Mutations in a minibinder directed at a methylated-DNA–protein-cysteine methyltransferase

The starting design is a 66-residue minibinder with two helices joined by a loop, and it has no reliably predicted position on its target. That target is the constitutive methylated-DNA–protein-cysteine methyltransferase from Atribacterota, and the sequence used may represent a single domain of it. All structures and binding effects described here are predicted by computation, not measured in a laboratory.

Target sequence: MRKSNSFFYSFLSTPLGTAIIGWQNDLLAAFVLPQPTLEEAFQYLQSYHLPHHDSFILETKLPWLDLSDKVNAYFSGEKVAFSEPIIINQFPNYTRQILDITKNIPWGEVKTYQQVAQLSSQKRAYRAVGQALHRNPIPLIIPCHRVIAKNSLGGFGYGLNWKLRLLTLENIHL

Starting design: MKSPKEAVKELFAIVFKAYMRFLKSAKSSGGGVSSKAKEKFREAFDAIMKLLYAILQELDKEEEEQ

Computed backbone of the complex, before any changes:
Amino acid sequence: MRKSNSFFYSFLSTPLGTAIIGWQNDLLAAFVLPQPTLEEAFQYLQSYHLPHHDSFILETKLPWLDLSDKVNAYFSGEKVAFSEPIIINQFPNYTRQILDITKNIPWGEVKTYQQVAQLSSQKRAYRAVGQALHRNPIPLIIPCHRVIAKNSLGGFGYGLNWKLRLLTLENIHL
Amino acid sequence: MKSPKEAVKELFAIVFKAYMRFLKSAKSSGGGVSSKAKEKFREAFDAIMKLLYAILQELDKEEEEQ
């Protein structure tokens, strides 16, 4: 095959452990929140529904020169906006819609599941919003931690301790 | 091709696949692998992968200097 549909990944050291950044065709496709070990980080990556690919390739250089610094700045408590282009076309239309809406929630702000549903094509389907967000392969950059229930944190694919940590880093106190 | 970087990437992939197979089989009922053995393999995996990744980073730096 002259052309390949390669999925690339790289490790990123942070104060909280090792993260993984994944991409395809210079589009961000995965982010694994920092884990204590590479093995734990790989387990999260393996759990994701990634874009179709013929090969799975380790790289040490990212397509975005400043992304590593931005991630580390975020985990140091700084306000950071992530504008890297993403690929989520492996998901059904509704899931993509919810992920796109969620990507636009600014640092330091939250929306409820109902508020996200109101911005979607299915304005009353707030339970479906939670299901779509659980499939998010790019947490942090698609900030699903910023979507909360009316009277609780709601869910989070990395567990509520991680959700609280991300919200605290953004000075969000519930 | 036959570059040093490609050889290191190949070894990385082999170690990764071997470890993932180990984890899958160790979850089997009656797998016969102690928790101590699982912990030691995890430690070995993390150490090997970190060293291979460090080698790739060094090779990248050498290419940039040329």
């Amino acid at each position: 095959m002259r052309k390949s549909n390669s999925f690339f990944y790289s490790f990123l050291s942070t104060p909280l452990g090792t993260a993984i950044i994944g991409w395809q065709n210079d589009l961000l496709a995965a982010f694994v929140l920092p884990q204590p070990t590479l093995e734990e980080a790989f387990q999260y990556l393996q759990s994701y529904h990634l874009p179709h690919h013929d090969s799975f390739i380790l790289e040490t250089k990212l397509p975005w020169l400043d992304l590593s610094d931005k991630v580390n700045a975020y985990f140091s408590g700084e306000k950071v906006a992530f504008s890297e282009p993403i690929i989520i076309n492996q998901f059904p239309n509704y899931t993509r819609q919810i992920l796109d809406i969620t990507k636009n929630i600014p640092w330091g702000e939250v929306k409820t599941y109902q508020q996200v549903a109101q911005l979607s094509s299915q304005k009353r389907a707030y339970r479906a919003v939670g299901q779509a967000l659980h499939r998010n392969p790019i947490p942090l950059i698609i900030p699903c931690h910023r979507v909360i229930a009316k009277n609780s944190l709601g869910g989070f694919g990395y567990g509520l301790n991680w959700k609280l940590r991300l919200l605290t880093l953004e000075n969000i106190h519930l | 091709m036959k570059s040093p970087k490609e050889a290191v990437k190949e070894l990385f992939a082999i170690v990764f696949k071997a470890y993932m197979r180990f984890l899958k089989s160790a979850k089997s009922s009656g797998g016969g692998v102690s928790s101590k053995a699982k912990e030691k393999f995890r430690e070995a995996f993390d150490a090997i992968m970190k060293l291979l990744y460090a080698i790739l980073q060094e090779l990248d730096k050498e290419e940039e200097e040329q």

Each step makes one mutation in the running best, which is initially the starting design.

Step 1. The binder is modified through L23K, and its predicted affinity for the target rises. With leucine at this helix 1 position, the design has no settled placement. With lysine it has one, in which Lys23 forms a salt bridge with target Glu39. Pairing with this acidic helix residue plausibly helps to orient the binder. L23K is carried forward.

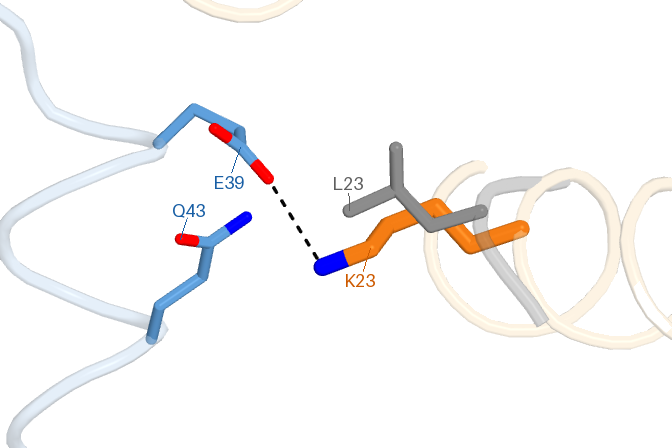
The L23K site, with the old side chain in gray, the new one in orange, and target Glu39 and Gln43 in blue. In every panel, a dashed line is a polar contact in that particular model; the text follows the consensus of the predictions, so the two can differ.

Step 2. Set against the running best, the F12Y variant is predicted to bind more weakly. Binder Phe12, in helix 1, rests against target Tyr9, Phe11, Phe42 and Leu58. Tyrosine keeps the packing with Phe11 and Leu58 and hydrogen-bonds to Tyr9, but loses Phe42. The added hydroxyl may make the ring harder to seat among these residues. Phe12 is kept.

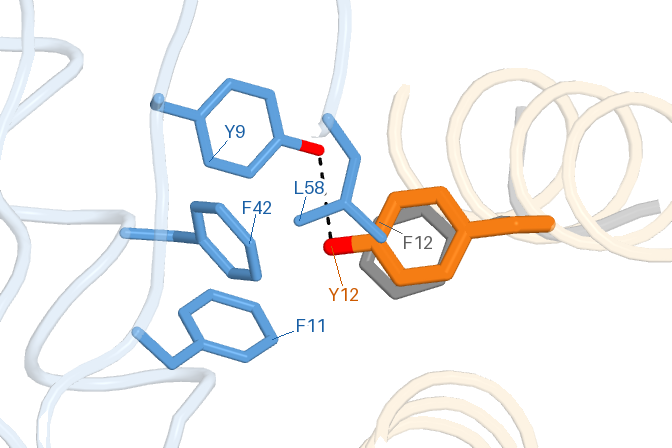
F12Y shown with target Tyr9, Phe11, Phe42 and Leu58.

Step 3. The D60L variant is expected to bind the target less well. Binder Asp60, late in helix 2, hydrogen-bonds to target Thr60 and lies against Lys61, whereas the leucine variant cannot be placed with confidence. Either the lost hydrogen bond or a bulky nonpolar group beside this polar loop could be responsible. The mutation is dropped.

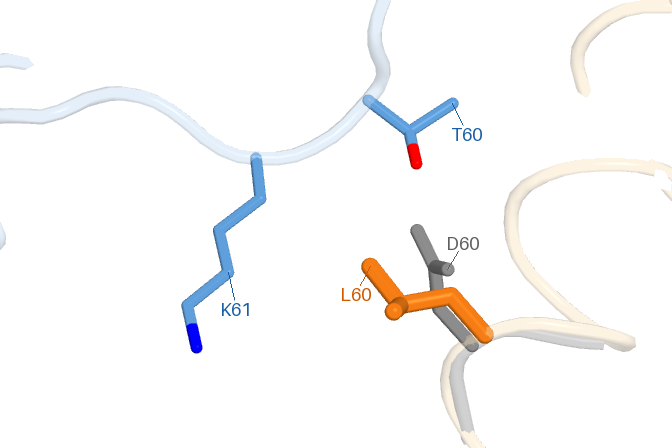
D60L beside target Thr60 and Lys61.

Step 4. For F16Y, the computed effect on binding is essentially null. Binder Phe16, in helix 1, packs against target Phe42. Tyrosine preserves that contact, reaches target Phe56 and hydrogen-bonds to target Gln46. Elsewhere, binder Asp46 loses its hydrogen bond to the backbone of target Leu38, so gains and losses may cancel. The running best is unchanged.

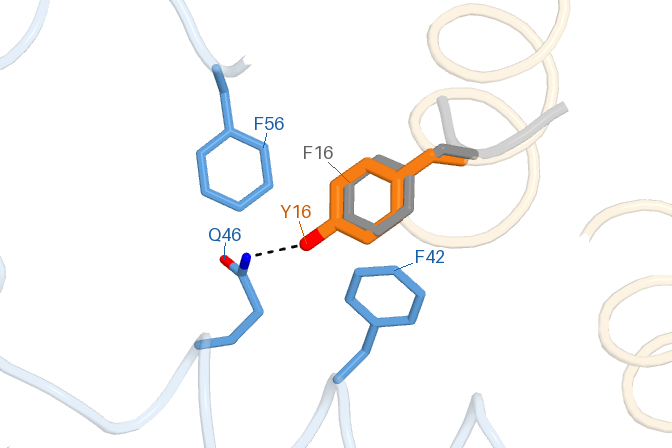
F16Y with target Phe42, Gln46 and Phe56.

Step 5. The mutation under evaluation is K23T, and the result is a looser predicted binder than the running best. The salt bridge from binder Lys23 to target Glu39 disappears, and the short, neutral threonine makes no lasting contact. Glu39 instead gains a hydrogen bond from binder Tyr19 and a salt bridge from binder Arg42, but these apparently do not make up for the lysine. Lys23 stays.

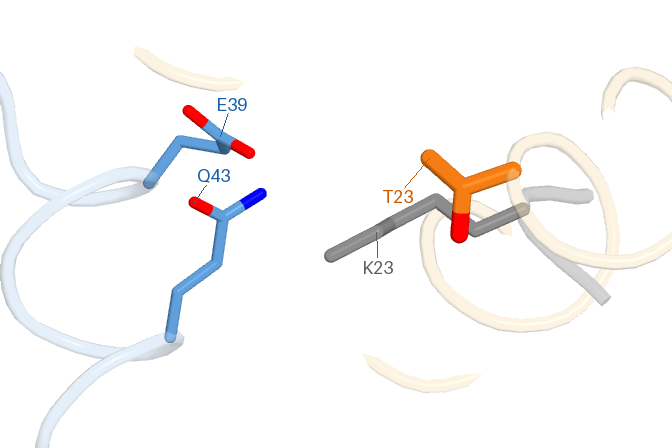
K23T with target Glu39 and Gln43.

Step 6. In comparison to the running best, the binder carrying D60A shows about the same predicted affinity. Alanine only grazes target Thr60, giving up aspartate's hydrogen bond there and its contact with Lys61. Binder Lys9 gains a hydrogen bond to the backbone of target Leu58, while binder Phe45 loses contact with target Phe42. The bond to Thr60 thus seems dispensable, which points to leucine's nonpolar bulk as the likelier problem in step 3. Asp60 is retained.

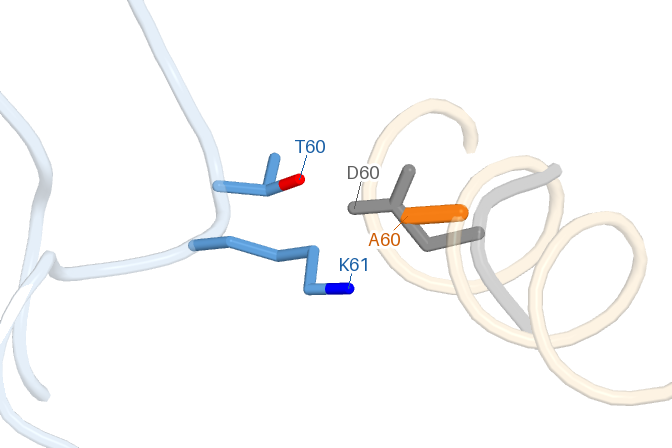
D60A shown with target Thr60 and Lys61.

Step 7. When the binder is modified through Y53Q, its modelled affinity falls. Binder Tyr53, in helix 2, hydrogen-bonds to target Ser10 and the backbone of Phe11, and packs against Phe11, Leu58 and Thr60. With glutamine, no dependable binding arrangement emerges. Glutamine can form hydrogen bonds, but probably lacks the reach and flat surface needed to engage these strand and loop residues together. Tyr53 is kept.

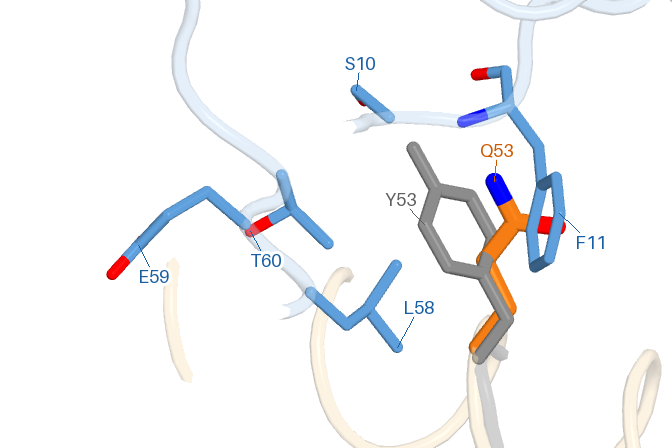
Y53Q among target Ser10, Phe11, Leu58, Glu59 and Thr60.

Step 8. Between the F16P variant and the running best, the variant is the weaker predicted binder. Phenylalanine at binder position 16 lies against target Phe42, and with proline the placement of the whole binder becomes uncertain. Proline lacks the backbone amide hydrogen that a helix relies on, so it likely distorts helix 1 where it meets the target. The mutation is discarded.

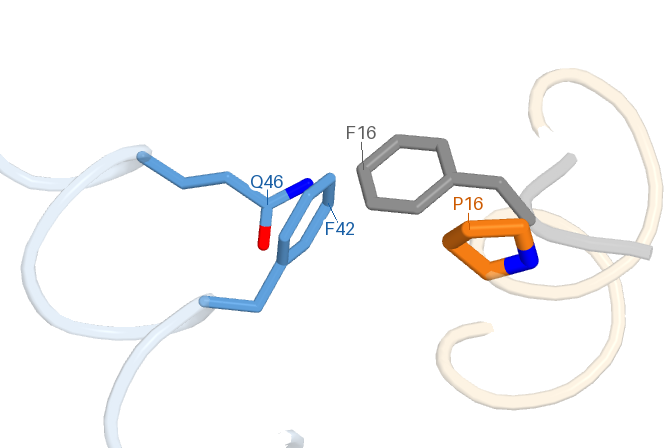
F16P beside target Phe42 and Gln46.

Step 9. The D46K variant is predicted to bind the target worse. Binder Asp46, in helix 2, touches target Thr37 and hydrogen-bonds to the backbone of Leu38 and Glu39, at the start of a target helix. The lysine variant has no well-defined docking position. The exposed amide groups of a helix's first turn suit a carboxylate, and a positive side chain that cannot accept their hydrogen bonds is presumably a poor match. Asp46 remains.

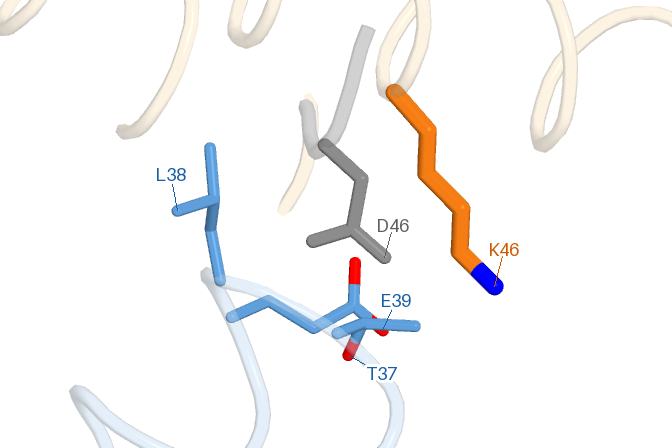
D46K with target Thr37, Leu38 and Glu39.

Step 10. For Y53R, the computed effect on binding is strongly unfavorable. Where binder Tyr53 bonds to the target strand at Ser10 and Phe11 and lies against Phe11, Leu58 and Thr60, arginine leaves the complex without a trustworthy geometry. It has ample length, but would bring a flexible, charged group to a partly hydrophobic surface. Together with step 7, this suggests that the site prefers a ring with a polar tip. Tyr53 stays.

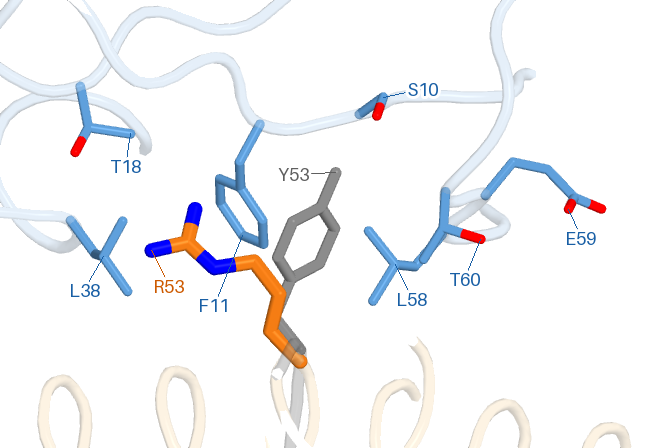
Y53R with nearby target residues, including Ser10, Phe11, Leu58 and Thr60.

Step 11. The next mutation evaluated is F16L, and it yields a tighter predicted binder than the running best. Leucine at binder position 16 packs against target Phe42 just as phenylalanine does, so the contacts alone do not explain the gain. Its smaller size or greater tendency to form helices may contribute. F16L is carried forward alongside L23K.

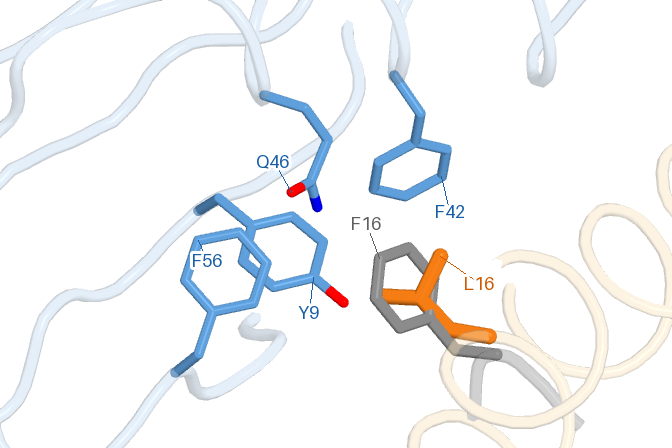
F16L shown with target Tyr9, Phe42, Gln46 and Phe56.

Step 12. Relative to the running best, the binder carrying L56W shows a large loss of predicted affinity. Binder Leu56, in helix 2, sits against target Leu58 and Thr60, and the tryptophan variant finds no clear seat on the target. The much larger indole ring probably does not fit here and may hold the helix away from the surface. Leu56 is kept.

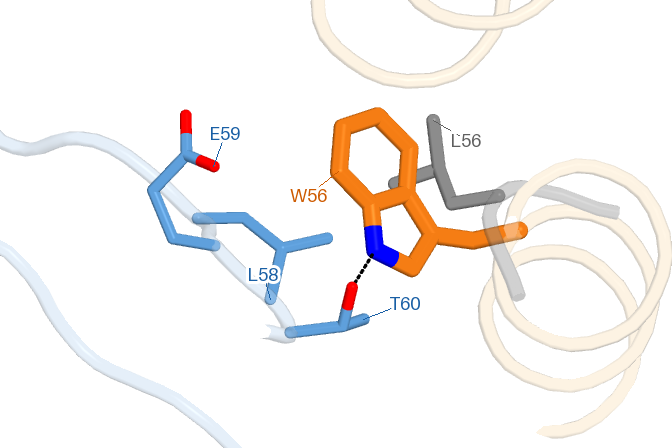
L56W beside target Leu58, Glu59 and Thr60.

Step 13. The binder is altered through F12E, and its expected affinity holds roughly steady. Glutamate hydrogen-bonds to target Tyr9 and still touches Leu58, but gives up phenylalanine's packing with target Phe11 and Phe42. Binder Tyr19 gains a hydrogen bond to target Glu39, which may compensate. A ring therefore seems unnecessary at position 12. The contacts do not explain why glutamate is tolerated when tyrosine is not, although the two are tested with different residues at binder position 16. Phe12 is retained.

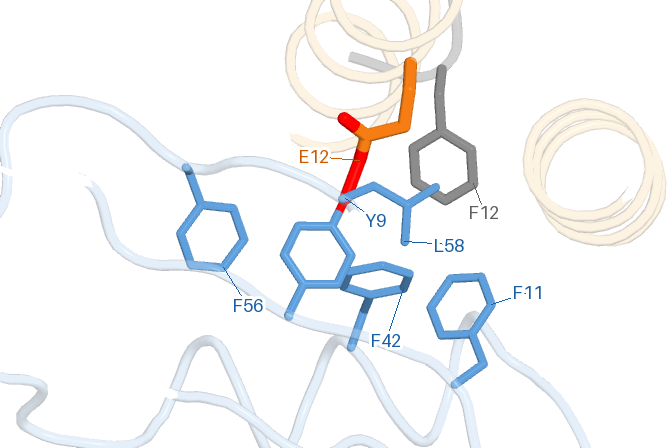
F12E among target Tyr9, Phe11, Phe42, Phe56 and Leu58.

Step 14. Set against the running best, the M49L variant is predicted to bind far more tightly. Binder Met49, in helix 2, only brushes target Leu38 and Phe42, and leucine brushes Leu38 alone. The larger changes occur elsewhere: binder Lys5 gains a salt bridge with target Glu59, binder Lys9 a hydrogen bond to the backbone of target Leu58, and binder Phe12 a contact with target Leu38. Meanwhile, Phe12 leaves target Tyr9 and Phe42, and binder Arg42 stops packing against target Glu39. The shorter, branched side chain may let the whole binder settle more favorably. M49L joins the running best.

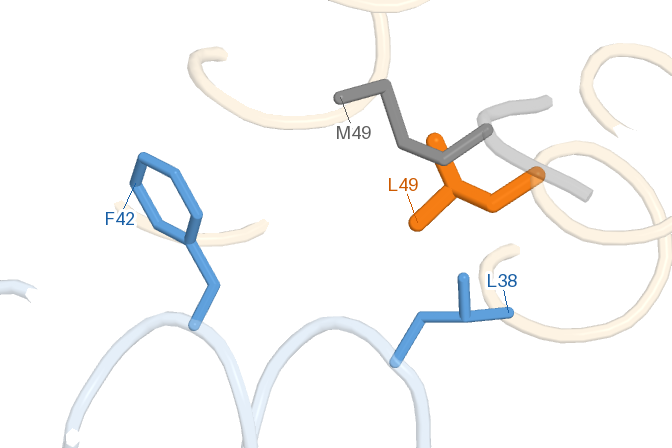
M49L with target Leu38 and Phe42.

Step 15. The M20Q variant is computed to bind the target better. Binder Met20, in helix 1, rests against target Glu39 and Phe42. Glutamine loses the Phe42 contact but stays against Glu39, and it hydrogen-bonds to both Glu39 and Gln46 of the target. An amide of similar length to methionine appears better suited to these polar helix residues. M20Q is carried forward.

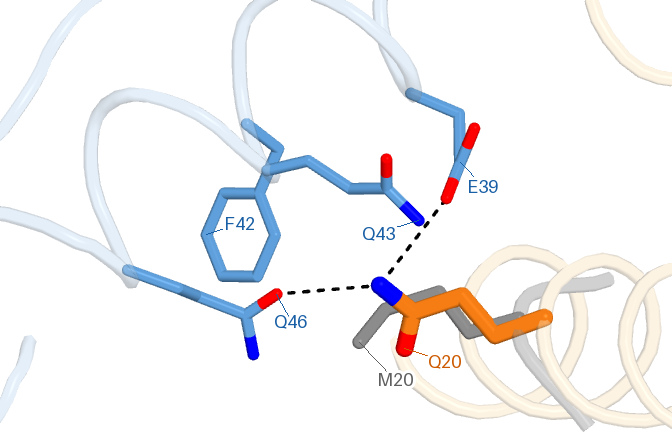
M20Q shown with target Glu39, Phe42, Gln43 and Gln46.

Step 16. For A13H, the predicted effect on binding is about neutral. Neither alanine nor histidine at this helix 1 position keeps a stable contact with the target, which is consistent with the result. The salt bridge between binder Lys5 and target Glu59 is lost, seemingly at little cost. The mutation is not adopted.

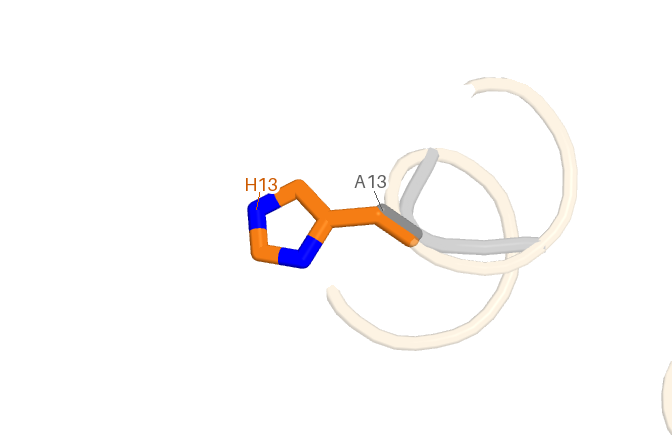
The A13H site, with no target residue close enough to be drawn.

Step 17. With S29E under evaluation, the resulting design is expected to bind about as tightly as the running best. Position 29 lies in the binder's loop, where neither serine nor glutamate engages the target consistently. The added charge is probably too far from the interface to matter. Ser29 is kept.

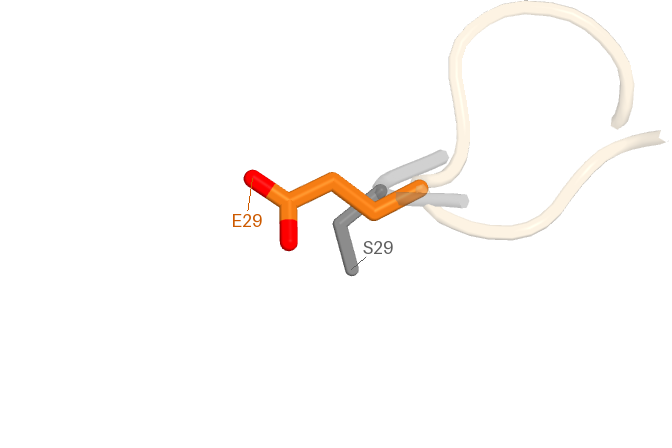
The S29E site, which has no target residue near enough to show.

The best design overall is the product of step 15 and carries F16L+M20Q+L23K+M49L. It is predicted to bind far better than the starting design, and its interface is modelled with confidence.

Final design: MKSPKEAVKELFAIVLKAYQRFKKSAKSSGGGVSSKAKEKFREAFDAILKLLYAILQELDKEEEEQ

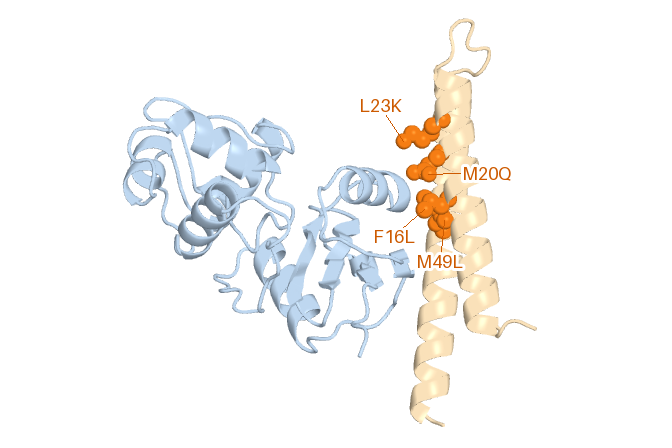
The whole final complex, with the target in pale blue, the binder in pale orange and the side chains that differ from the start as orange spheres.

Against this target, the predictions favor a binder that engages both the helix running from Leu38 to Gln46 and the neighboring surface around Phe11, Leu58 and Thr60. On binder helix 1, they favor a long, positive side chain at position 23 to pair with target Glu39, an amide at 20 to hydrogen-bond with target Glu39 and Gln46, and leucine at 16 against target Phe42. On helix 2, they favor aspartate at 46 to meet the backbone at the start of the target helix, leucine at 49 against target Leu38, tyrosine at 53 to combine packing with a hydrogen bond to the backbone of target Phe11, and a moderately sized hydrophobic residue at 56 against target Leu58.

Further salt bridges appear in the final model, from binder Lys5 and Lys9 to target Glu59, binder Arg42 to target Glu40, and binder Glu64 to target Lys61, although none is tested by direct mutation. Binder positions 13 and 29 tolerate the substitutions tried, while 12 accepts glutamate and 60 accepts alanine without predicted gain. The changes to avoid in the binder, by these predictions, are proline at 16, a short neutral residue at 23, a reversed charge at 46, tyrosine at 12, leucine at 60 and loss of the tyrosine at 53. The largest predicted penalties come from arginine at 53 and tryptophan at 56.